# Nanobody variants against the bacterial UPF0367 protein ssl1972

The target, UPF0367 protein ssl1972: MISIDLTLKYSPMPVSVQRKEKDGAEALYQTIVTAMQGDRPQVLELTCEKQTEKKVAIMSDQISAVIVSEKDGAASAGKVPGFAALGQIVNQG

The starting nanobody, numbered sequentially rather than by an antibody scheme: QLQLVESGGGLVQAGGSMRLSCAASRNIELFEMGWHRQAPGKQRELVAKIHNGTTYYADSVKGRFTISRDNTKNTVYLQMNSLKVEDTAVYYCAAHDLLQLGFYWGQGTQVTVSS

This is the structural model for those sequences.
């Protein structure tokens, strides 16, 4: 599985979706980069090949980085222990 | 909920040229767009596709066909030159949503190349 991880400008929780094939992951990466270069913010609705019921909607102008990687059984970026604690702090807004 | 409508097909002599158009119902900038064809008794095959400025062509059409897109008109084109009888098929416009992994198809337009 190939992970596409998105970091967000104002949220500590990264967003992740997975693709089975390298070509599909590269195509998704390029699509997201094109959206980040656009003149106007737009809603990007992503799906995941591993978690087929997962749906993600993000604004293209809120993405700070996009990362493509192969996972060796590591947890998604959103399961790093520090992120769980940080999520509770955000809820105080 | 993306609709695709092809136009420009018809009858043409071998060696001639024809341009197909595909009008999309919404912005197609983030889609992978393509043309497929299906000849009688054969499986549908990819002819050409374009994504983010990068193009692909089937070996049977390289150098003769050109795919292009105009995002401001939400339209994709297939310029077909040096047409052969073997190019006779129904041509379908296709859109691949790489974010959501959906596919959308047009109704098809008939291209007939006579010798």

All structures and binding outcomes here were predicted by a model, not measured.

## 1. Q100->T

Let's begin in the nanobody's CDR3, with Q100->T. The glutamine lay against target E45, and its backbone hydrogen-bonded to target T47.

The predicted effect was positive, and this variant became the template for subsequent swaps. Threonine kept both contacts and added packing against T47. Its branched side chain may have favored an extended backbone beside the target's strand.

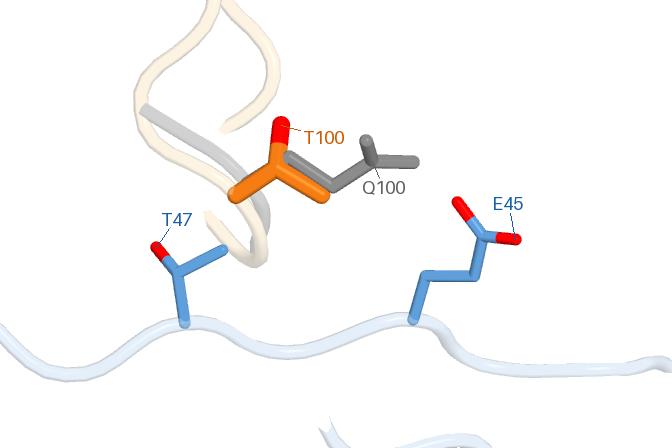
Q100->T beside target E45 and T47, with the old side chain gray, the new one orange and target residues blue. Here and below, any dashes link polar atoms that lie close in one sampled model; the text counts only contacts that most of the models share.

## 2. L101->F

Next door, L101->F replaced a leucine that rested on target R19 and E49.

By the model, this variant was far less likely to bind, so leucine stayed. No reliable pose emerged, and we can only suspect that the rigid ring was too bulky.

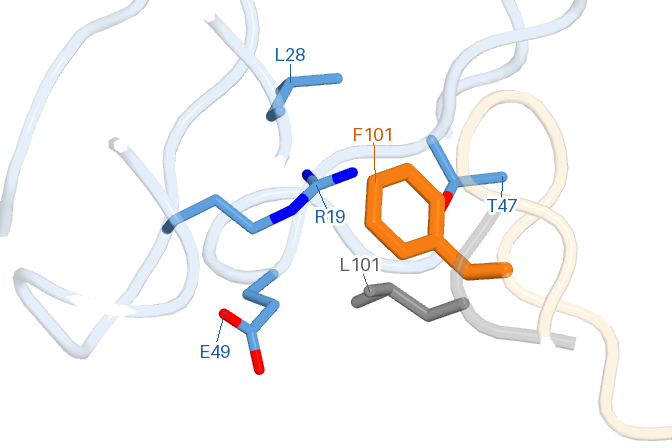
L101->F overlaid on the template's pose, with target R19, L28, T47 and E49.

## 3. L30->R

Over in CDR1 came L30->R. This leucine sat against a target helix, touching T31, T34 and A35.

The swap was predicted to be very harmful and was dropped. The model could not place the nanobody with confidence. A long, charged side chain presumably suited these small, uncharged neighbors poorly.

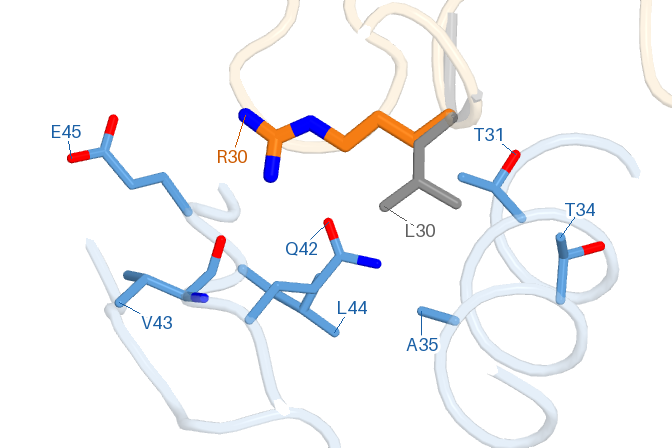
L30->R overlaid on the template's pose, near target T31, T34, A35 and E45.

## 4. L30->N

What about L30->N, a small polar residue where leucine met target T31, T34 and A35?

The predicted effect was strongly negative, and the template stood. There was no trustworthy complex to inspect, but an amide probably could not replace leucine's nonpolar surface.

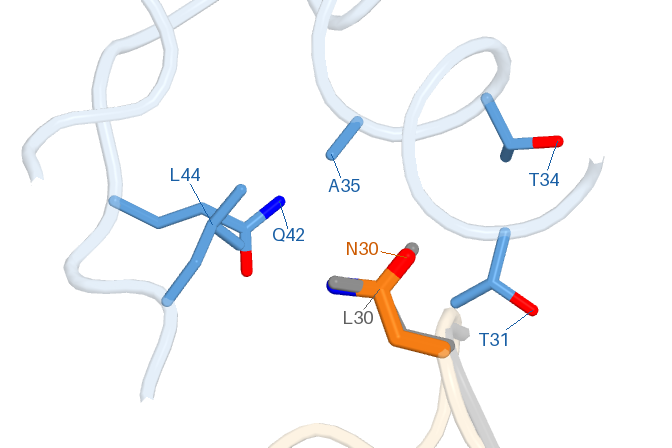
L30->N superimposed on the template's pose, near target T31, T34 and A35.

## 5. L101->E

Back in CDR3, L101->E put a negative charge where leucine touched target R19 and E49.

The modelled interaction got weaker, so the swap was discarded. Glutamate still lay against R19 and formed a salt bridge with it, but also sat near the negative E49. Binder T100 lost its packing against target E45 too. Those costs plausibly outweighed the salt bridge: a new charge feels all its neighbors.

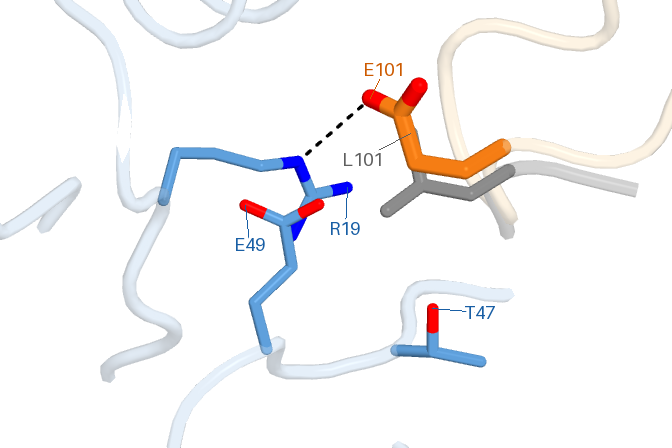
L101->E with target R19, T47 and E49.

## 6. L99->V

L99->V shortened a CDR3 side chain nestled among target L28, T31, L44 and L46, where helix met strand. The leucine also made backbone hydrogen bonds to target R19 and T47.

This was predicted to weaken binding greatly, and L99 remained. The model found no dependable arrangement. Valine, which branches close to the backbone, may have fitted this largely hydrophobic patch awkwardly.

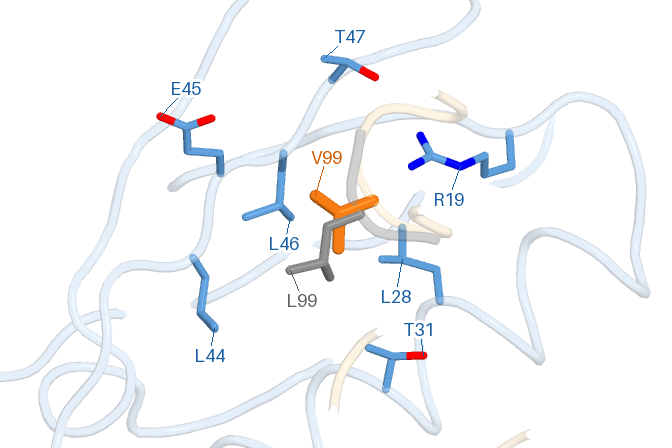
L99->V overlaid on the template's pose, among target L28, T31, L44 and L46.

## 7. N52->L

That brings us to CDR2 and N52->L. The asparagine made a hydrogen bond to T34 on the target helix.

The modelled interaction got much stronger, and L52 joined T100 in the template. Leucine gave up the hydrogen bond and settled against target Q30 and T34. Notice that even polar residues offer carbon surfaces; covering them was perhaps worth more than a bond that water could also supply.

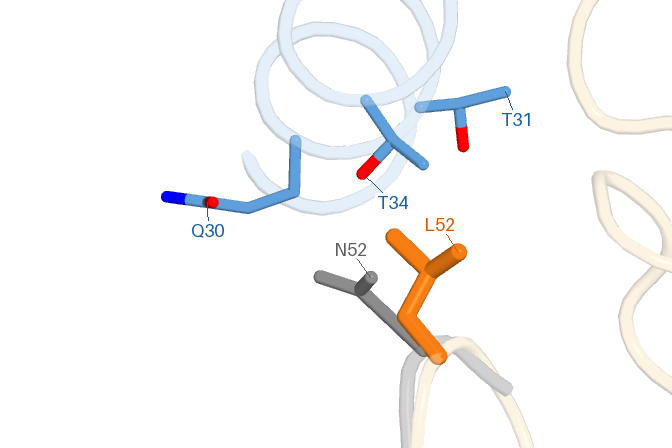
N52->L with target Q30, T31 and T34.

## 8. H51->V

Also in CDR2, H51->V replaced a histidine that leaned on target A27 and hydrogen-bonded to target T31.

Binding became far less likely, by the model, and histidine was retained. No convincing pose appeared. Valine's side chain cannot make hydrogen bonds, so losing that link, along with some reach, was a plausible cause.

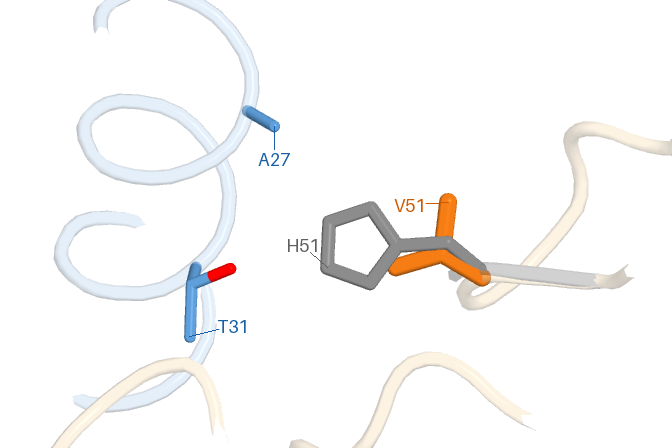
H51->V superimposed on the template's pose, with target A27 and T31.

## 9. L99->V

L99->V came up again, now on the template carrying L52. Here binder L99 touched target L28, T31 and L44, with backbone bonds to R19 and T47.

The predicted effect was sharply negative, leaving the template unchanged. This time we had a pose: valine kept the backbone bonds and contacted L44, E45 and L46 on the target strand, but lost L28 and T31 on the helix. Binder L30 also lost target A35. Valine may have shifted the nanobody's seating against the helix.

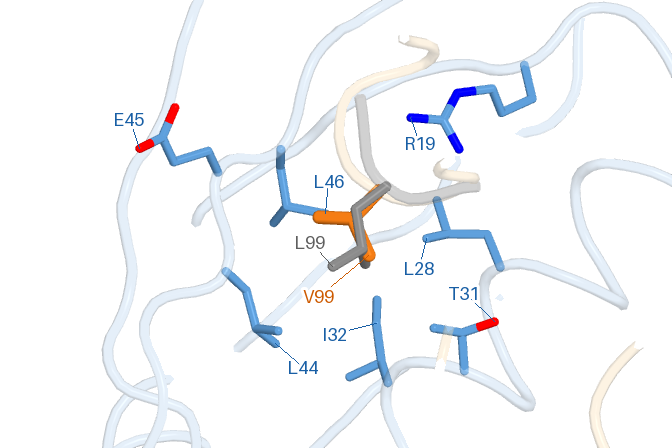
L99->V among target L28, T31, L44, E45 and L46.

## 10. L30->F

With L30->F, an aromatic ring took the place of the CDR1 leucine facing target T31, T34 and A35.

The modelled interaction got much weaker, and the swap was set aside. Yet phenylalanine kept those partners and also reached target Q42, so the contacts did not explain the result. Shape may have mattered as well as hydrophobicity.

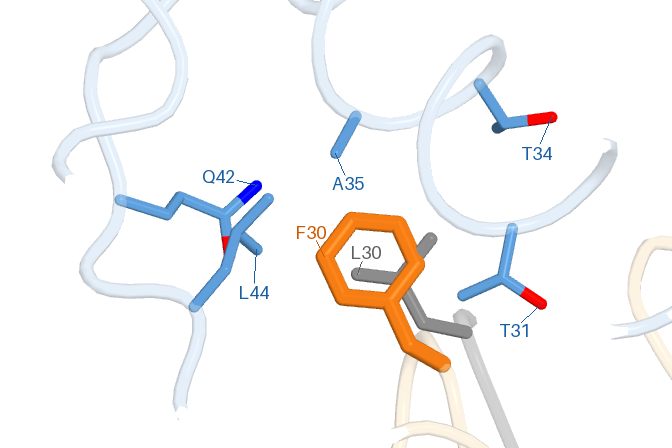
L30->F with target T31, T34, A35 and Q42.

## 11. L101->G

In this step, L101->G removed the CDR3 side chain lying against target R19 and E49.

The change was predicted to be highly harmful and was not kept. Glycine merely grazed target T47. Leucine had probably contributed by covering the carbon stems of the two charged residues.

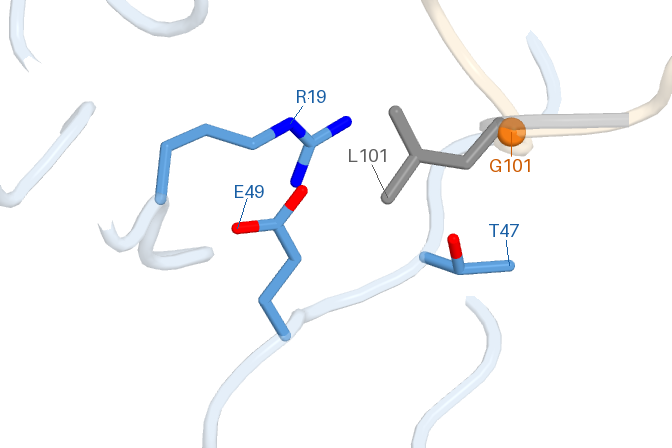
L101->G with target R19, T47 and E49.

## 12. L99->G

L99->G likewise removed a side chain, the one touching target L28, T31 and L44.

It was predicted to weaken binding, so the template held. The backbone bonds to target R19 and T47 survived, while the packing vanished, which likely accounted for the loss. Glycine cost less than valine in the model, though, suggesting that a poorly fitting side chain could be worse than none.

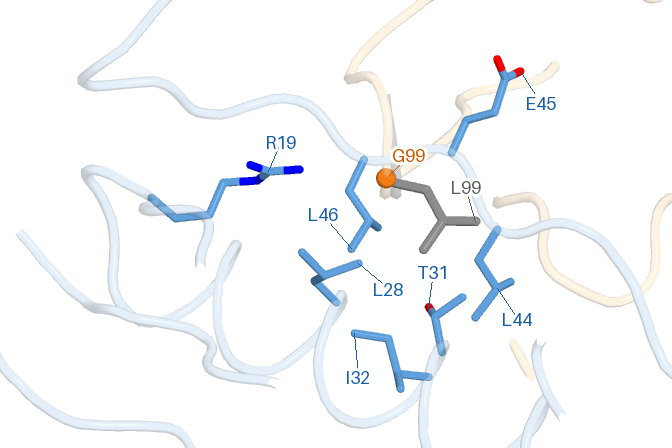
L99->G among target R19, L28, T31 and L44.

## 13. L30->R

L30->R then returned with L52 in place, again replacing the leucine against target T31, T34 and A35.

The model rated this variant much less likely to bind, and it went no further. As in step 3, its placement was uncertain. The added CDR2 packing apparently could not offset arginine here.

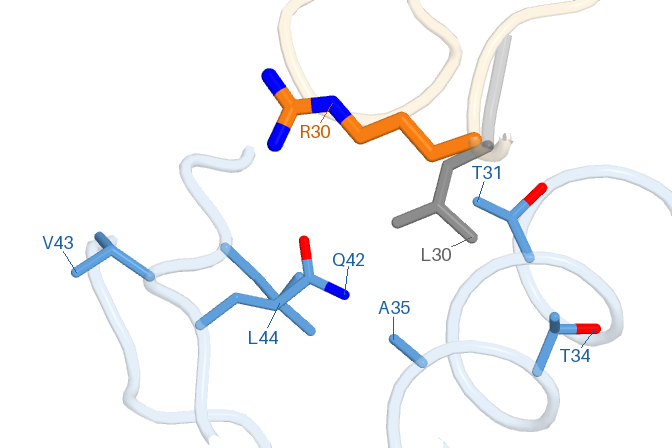
L30->R overlaid on the template's pose, near target T31, T34, A35 and Q42.

## 14. T100->Q

T100->Q restored the starting residue in CDR3. In this template, threonine touched target E45 and made a backbone hydrogen bond to target T47.

The predicted effect was negative, so threonine stayed. Glutamine made the same contacts, which left the difference unexplained. Still, the result agreed with step 1 and with a possible role for backbone preference.

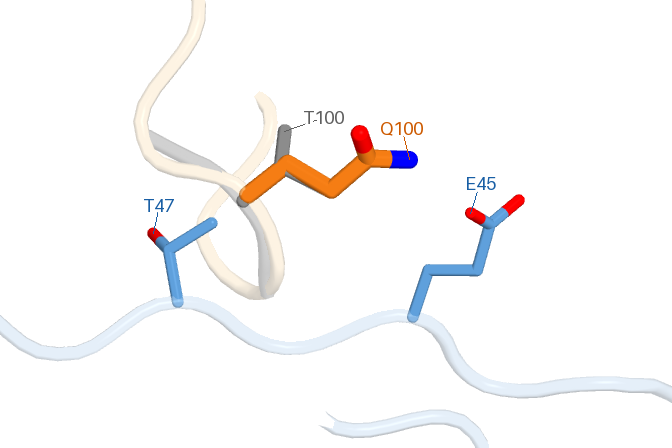
T100->Q beside target E45 and T47.

## 15. L30->Y

How about L30->Y, placing tyrosine where the CDR1 leucine met target T31, T34 and A35?

This swap was predicted to weaken binding severely, and leucine remained. The model settled on no credible complex. Taken with phenylalanine, that suggested a poor fit for large rings at this spot.

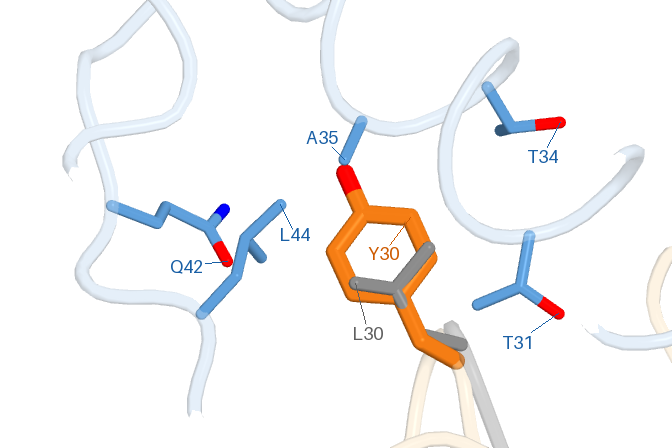
L30->Y with target T31, T34, A35 and Q42.

## 16. L98->Y

In CDR3, L98->Y exchanged a leucine that rested on target A27 and made a backbone hydrogen bond to target R19.

The swap was predicted to be helpful, and Y98 entered the template. Tyrosine kept the same partners, so the contacts alone gave no reason. Perhaps its broad ring covered the helix surface around the small alanine more fully.

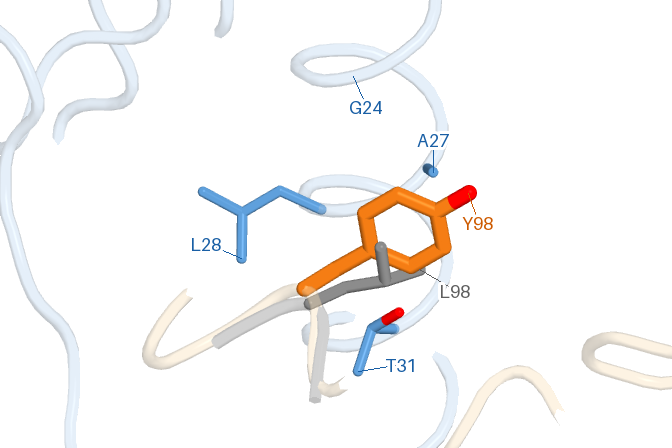
L98->Y with target G24, A27, L28 and T31.

## What the predictions favored

The best design carried N52->L, L98->Y and Q100->T. By the model, it was far more likely to bind than the start, and its interface was confidently predicted.

Its sequence: QLQLVESGGGLVQAGGSMRLSCAASRNIELFEMGWHRQAPGKQRELVAKIHLGTTYYADSVKGRFTISRDNTKNTVYLQMNSLKVEDTAVYYCAAHDYLTLGFYWGQGTQVTVSS

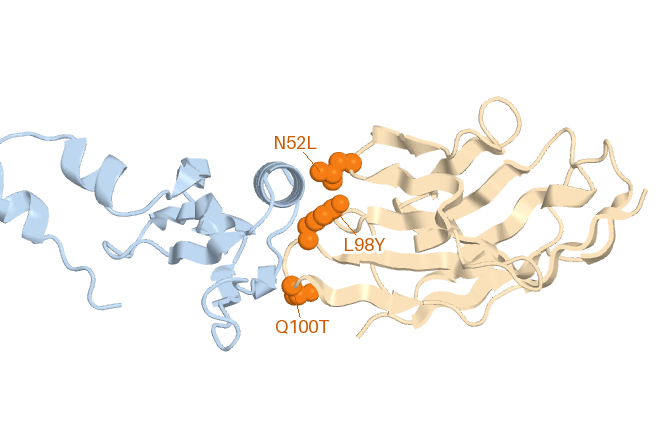
The final complex, with the target pale blue, the nanobody pale orange and the changed side chains L52, Y98 and T100 as orange spheres.

So what should we take away? Along the target helix, the predictions favored leucine at binder positions 30 and 52, a hydrogen-bonding histidine at 51, and tyrosine over leucine at 98. In CDR3, the backbone of residues 98 to 100 bonded to target R19 and T47. The preferred side chains alongside were leucine at 99, spanning helix and strand, threonine at 100 against target E45, and leucine at 101 across target R19 and E49.

The predictions disfavored charged, polar or aromatic replacements at binder position 30, valine at 51, shorter residues at 99, and phenylalanine, glutamate or glycine at 101. Hydrophobicity alone was not enough in the model: size and shape appeared to matter too.